Side-chain swaps in a minibinder for ribosomal protein bL9

The target is large ribosomal subunit protein bL9 from a Planctomycetaceae bacterium.

Target sequence: MSRKRSAPHVAGTTNSSVELLLAESIPSLGLPGDLVRVKPGYARNYLIPQGLATVATEENRHAVEKHRARLLELQANEIKQLEGLADRIAAHSVTIEANANEEGQLYGSVNQNDISRSLTEAEFNITPEQIKLSGVLKELGMYTVQVQLHEHVEAEMKVWVVPSAEEMAEETGEEE

Starting minibinder: SEEEKKMEVMSKFRMMLIVIHFLFNKYKDKKHRKALREFFEELRKMFKKLQKGEISPEEALRRLRRFIERLREDLEKLQ

All structures and outcomes here are computed predictions, and none has been tested by experiment.

What does I20K do to the starting binder, which serves as the template until a candidate beats it?

Prediction: The candidate is predicted to bind much worse. Ile20, in the binder's first helix, only grazes the target's Met168, yet with lysine there the binder cannot be placed with confidence. So slight a contact does not explain the result.

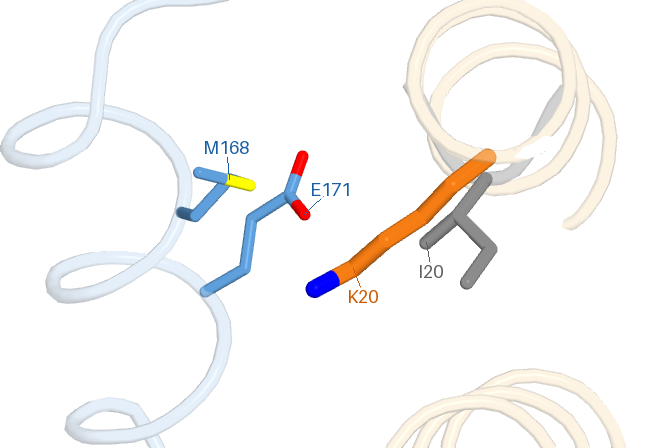
I20K near the target's Met168 and Glu171, with the old side chain in gray, the new one in orange and target residues in blue. Each close-up shows one of several predicted models, with close polar atoms joined by dashes; the discussion ignores those that don't recur across predictions.

What happens with R14A, also in the first helix?

Prediction: This candidate is predicted to bind better, and it becomes the template. Arg14 hydrogen-bonds to the target's Ser93 and Thr95 and lies against Trp160 and Val162, whereas alanine touches only Trp160. The binder's Met7 and Met10 now reach Trp160 in place of Ser11, Met15 and Ile18, and its Leu17 meets Val162. A small side chain may let the helix settle more comfortably on these target strands, outweighing the lost hydrogen bonds.

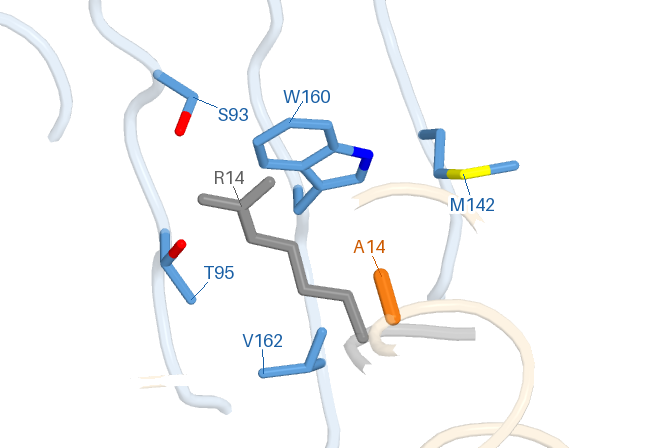
R14A with the target's Ser93, Thr95, Trp160 and Val162.

How do F40L and F47L fare together in the second helix?

Prediction: The pair is far inferior by the score. Phe40 covers the target's Pro163, Ser164, Ala165 and Met168, but leucine reaches only Ala165 and Met168. Leu47 merely brushes the target's Thr95, where Phe47 rests, and the binder's His21 loses its hydrogen bond to the target's Glu167. This candidate alone cannot show which swap is responsible.

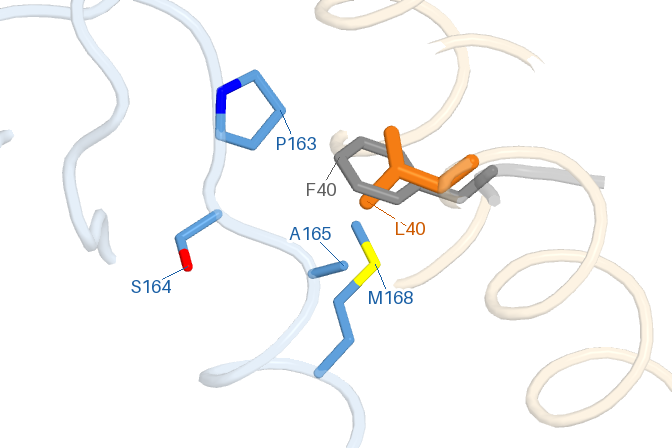
F40L with the target's Pro163, Ser164, Ala165 and Met168.

What about F40I on its own?

Prediction: It is predicted to bind much worse. Of the target patch that Phe40 covers, isoleucine keeps only Met168. Leucine and isoleucine are both hydrophobic, yet both lose Pro163 and Ser164, which suggests that this position needs the reach and flat face of the ring.

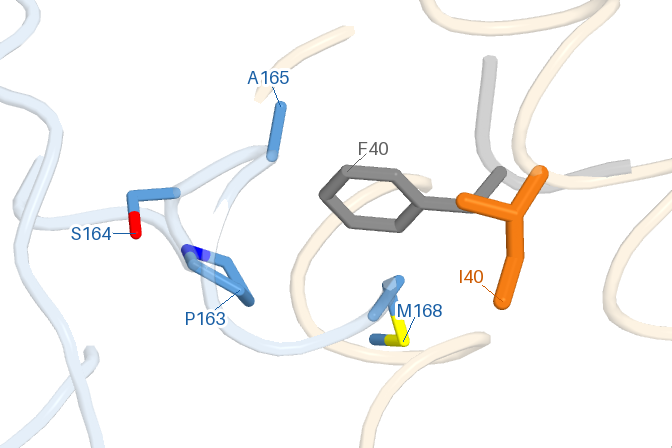
F40I with the target's Pro163, Ser164, Ala165 and Met168.

What is the effect of H21K in the first helix?

Prediction: By the score, the candidate is far inferior. His21 nestles against the target's Ala100, Leu140 and Pro163 while hydrogen-bonding to Glu167 and the backbone of Asn101. With lysine, no reliable arrangement of the complex emerges. A flexible, charged chain probably cannot replace a compact ring that both packs and makes directional bonds.

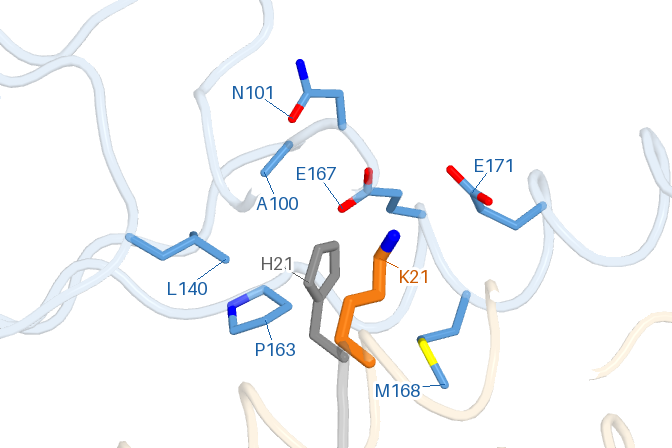
H21K with the target's Ala100, Asn101, Leu140, Pro163 and Glu167.

And H21Y at the same position?

Prediction: This swap is predicted to bind worse, though the drop is smaller than with lysine. Tyrosine keeps the packing on the target's Ala100, Leu140 and Pro163 and adds Met168, but trades histidine's hydrogen bonds for one to the backbone of Ala100. The binder's Leu17 also leaves Val162, and its Phe40 leaves Ser164. A ring seems to preserve part of the fit, while histidine's size and bonding geometry suit the site better.

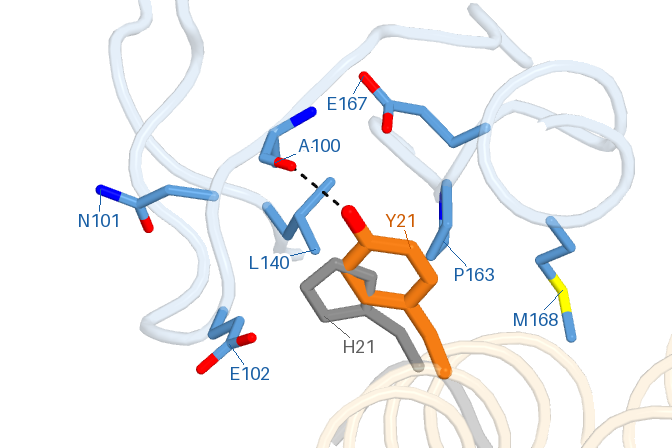
H21Y with the target's Ala100, Asn101, Leu140, Pro163, Glu167 and Met168.

What comes of M7I, near the start of the first helix?

Prediction: The candidate is level with the template by the score and is not kept. Met7 lies against the target's Ser93, Lys158 and Trp160, and isoleucine retains Lys158 and Trp160. The contact with Ser93 appears dispensable.

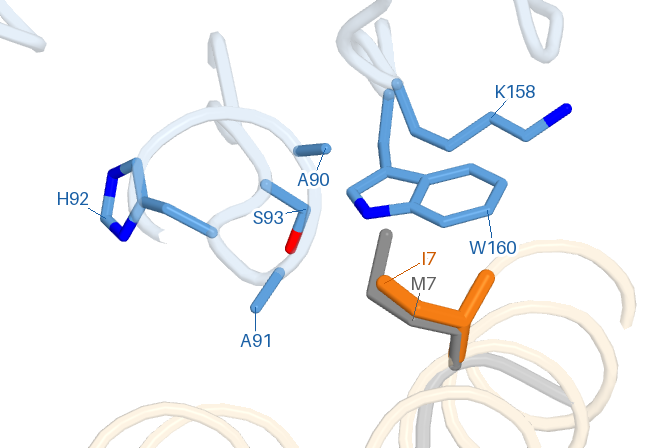
M7I with the target's Ser93, Lys158 and Trp160.

How does E41Y in the second helix compare?

Prediction: It is predicted to bind about as well as the template, which stays. Glu41 hardly reaches the target's Ala165, while tyrosine rests on both Ala165 and Met168, and the binder's Ser11 picks up Trp160. Extra contact does not necessarily improve a design.

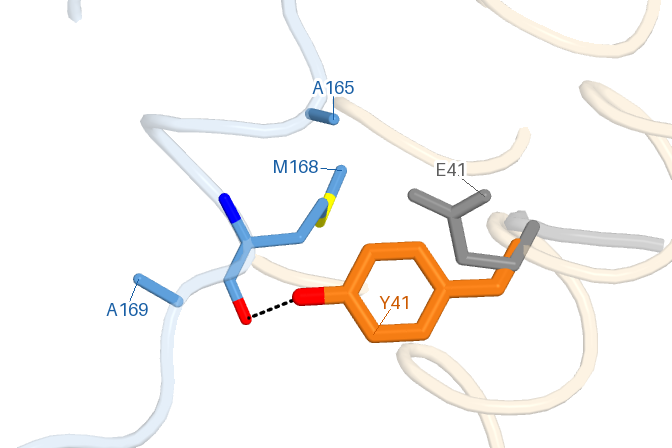
E41Y with the target's Ala165 and Met168.

What follows from F47A?

Prediction: Predicted binding is essentially unchanged, and the swap is set aside. Phe47 leans on the target's Thr95, whereas alanine has no lasting contact. On the target's Trp160, the binder's Ser11 and Met15 take over from Met7 and Met10. The ring at 47 seems to add little, pointing to position 40 as the likelier problem in the earlier double-leucine candidate.

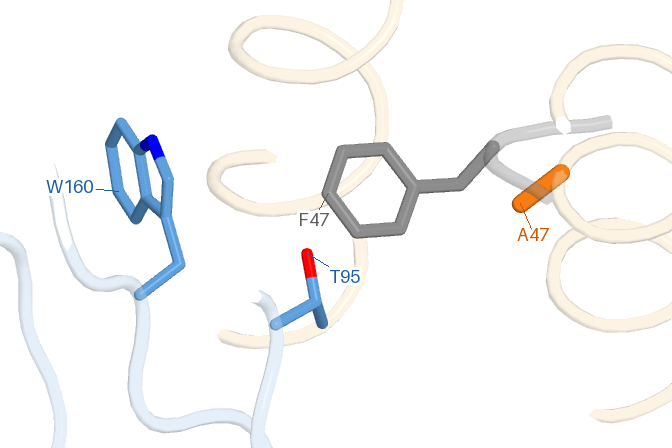
F47A with the target's Thr95 and Trp160.

What do L17K and F24I do together in the first helix?

Prediction: The candidate is comparable by the score and is not adopted. In the template, Leu17 sits on the target's Val162, and Phe24 on Met168 and Glu171. Here the binder docks differently: Lys17 lies against the target's Ala23 and Glu24, forming a salt bridge with Glu24 and a hydrogen bond to the backbone of Gly51, while Ile24 makes no stable contact. The tie therefore does not show that the original site tolerates these swaps.

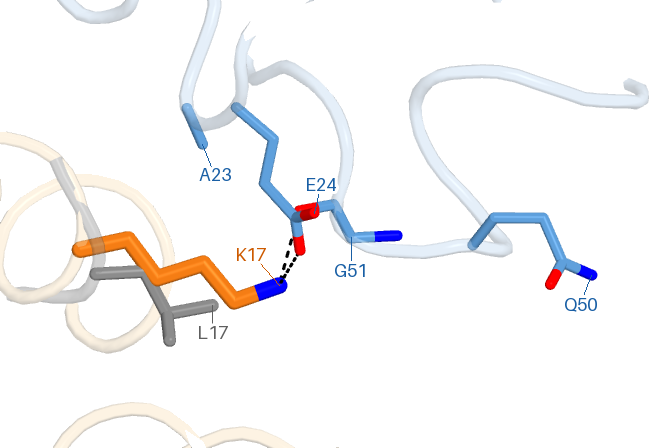
L17K with the target's Ala23, Glu24 and Gly51, the old binder overlaid on the new pose.

What about combining L17F with R37K?

Prediction: Together they are predicted to bind much worse. Phe17 keeps leucine's contact with the target's Val162. In the second helix, Arg37 rests on the target's Met168, but lysine only skims Met168, Ala169 and Thr172. Lysine preserves the charge without arginine's broad, flat tip, which may matter, although the bulkier ring at 17 could equally be the cause.

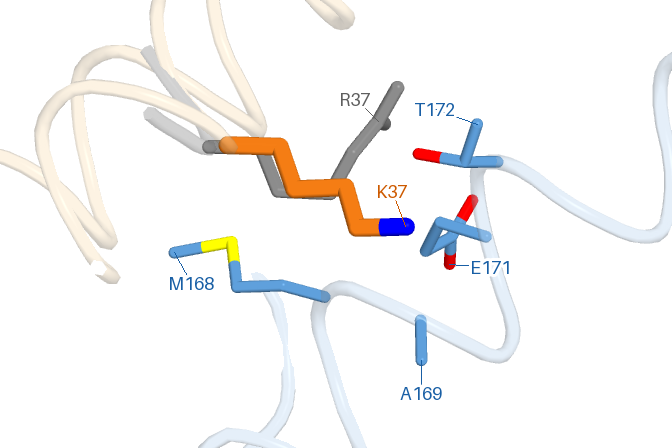
R37K with the target's Met168, Ala169 and Thr172.

How does I18L in the first helix turn out?

Prediction: It is far inferior by the score. Ile18 fits against the target's Leu140 and Gly141, whereas leucine touches Leu140 and Pro163. The binder's His21 loses Ala100 and its hydrogen bond to Glu167, and its Phe22 loses Glu102. The two side chains are the same size but branch at different carbons, so a change of shape probably unsettles these neighbors.

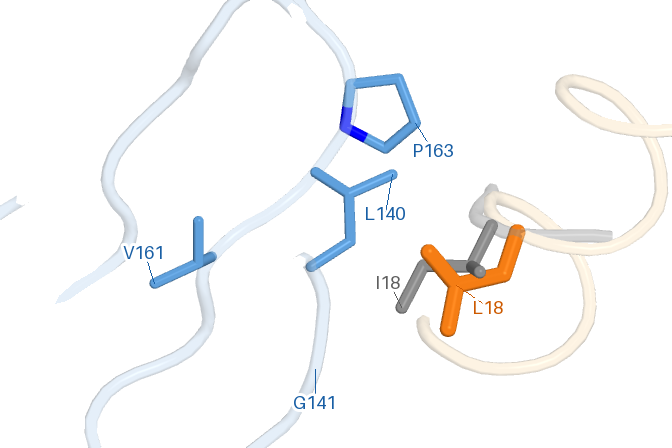
I18L with the target's Leu140, Gly141 and Pro163.

What happens when S11D is paired with K30Q?

Prediction: The candidate is predicted to bind better and becomes the template, carrying R14A with it. Ser11 only brushes the target's Met142 and Trp160. Asp11 lies against Lys158 and Trp160, with a salt bridge to the lysine and a hydrogen bond to the tryptophan. The binder's Met15 and Ile18 return to Trp160 as Met7 and Met10 leave it, and Ile18 also gains Val162.

In the second helix, Lys30 has no persistent contact and Gln30 just grazes the target's Glu171. Aspartate looks the likelier source of the gain, since its charge complements Lys158, but neither swap is tested alone.

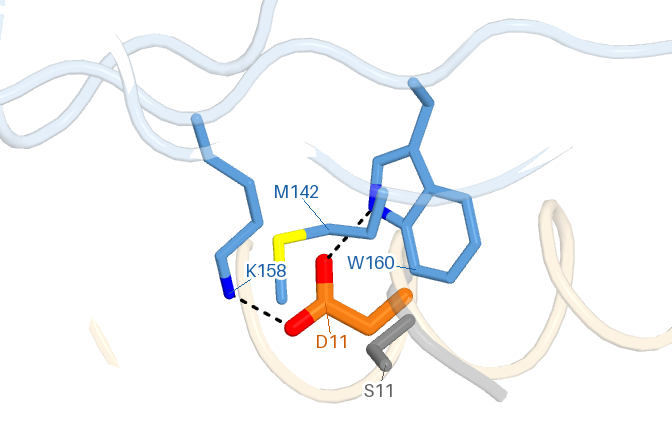
S11D with the target's Met142, Lys158 and Trp160.

How does this template respond to H21Y with F22M?

Prediction: The pair is predicted to bind much worse. Tyr21 again gives up histidine's hydrogen bonds to the target's Asn101 and Glu167 for one to the Ala100 backbone. Phe22 lies along the target loop of Glu102, Glu103 and Gly104, which methionine scarcely touches, and the binder's Ile18 loses Val162. H21Y alone is a setback on the earlier template. Losing the ring at 22 may deepen it, but that swap is not isolated.

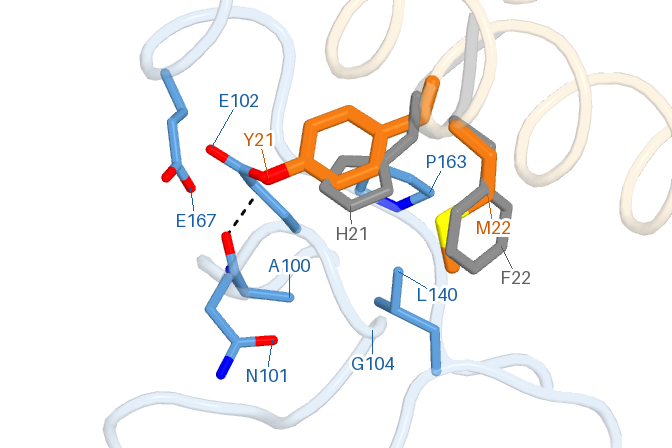
H21Y and F22M with the target's Ala100, Asn101, Glu102, Gly104 and Glu167.

What does M7G do?

Prediction: By the score it matches the template, which is retained. Met7 now rests on the target's Ala91, and glycine barely reaches it. Meanwhile the binder's Asp11 gains a hydrogen bond to Ser93 and its Gln30 meets Glu175. With isoleucine and glycine both tolerated, the side chain at 7 appears to contribute little.

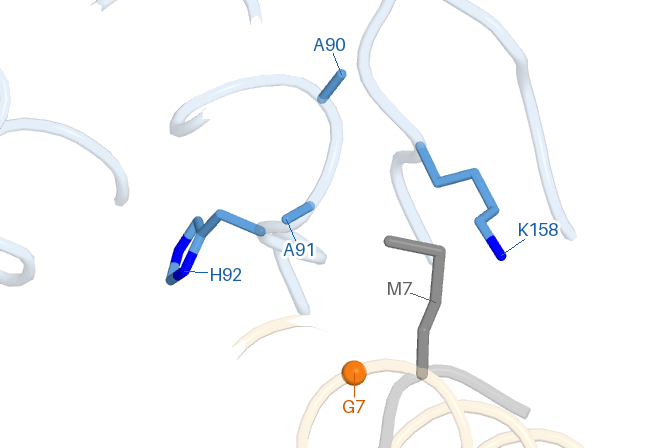
M7G with the target's Ala90, Ala91, His92 and Lys158.

And F47L by itself?

Prediction: It is predicted to bind about the same and is not carried forward. Leucine makes only glancing contact with the target's Thr95, where phenylalanine packs. This agrees with F47A and, although the template has since changed, supports F40L as the costly half of the double-leucine candidate.

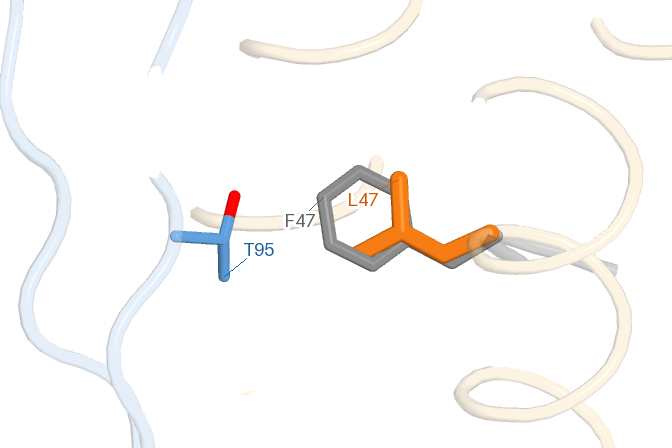
F47L with the target's Thr95.

The best design overall carries S11D, R14A and K30Q. It is predicted to bind far better than the starting binder, and its interface is modelled with confidence.

Final sequence: SEEEKKMEVMDKFAMMLIVIHFLFNKYKDQKHRKALREFFEELRKMFKKLQKGEISPEEALRRLRRFIERLREDLEKLQ

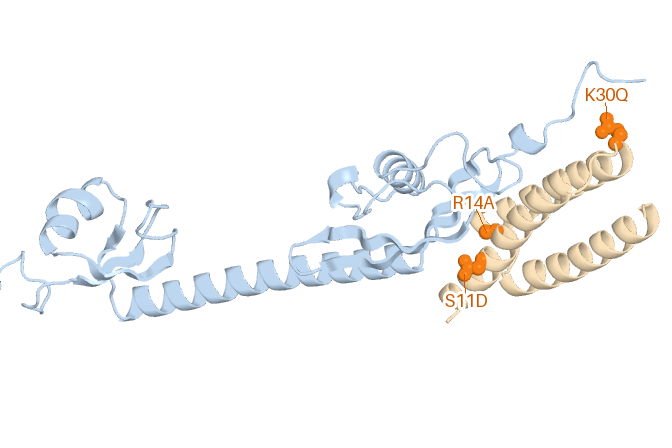
The whole final complex, with the target in pale blue, the binder in pale orange and the side chains that differ from the start as orange spheres.

What does this target want from a binder?

The predictions favor a closely fitted core: histidine at 21 to bond with the target's Asn101 backbone and Glu167, isoleucine at 18 against Leu140, and phenylalanine at 40 across Pro163, Ser164, Ala165 and Met168. Facing the target's Trp160, they favor a small alanine at 14 over arginine and, on the evidence of a paired swap, aspartate at 11 to meet Lys158. The binder's Phe22, Leu17 and Arg37 are worth keeping, though each is changed only alongside another residue. Binder positions 7, 41 and 47 accept the swaps tried without benefiting.

The predictions argue against lysine at 20 or 21, tyrosine at 21, leucine at 18 and smaller aliphatic side chains at 40. In this core, the exact shape of a side chain appears to matter as much as its chemical class.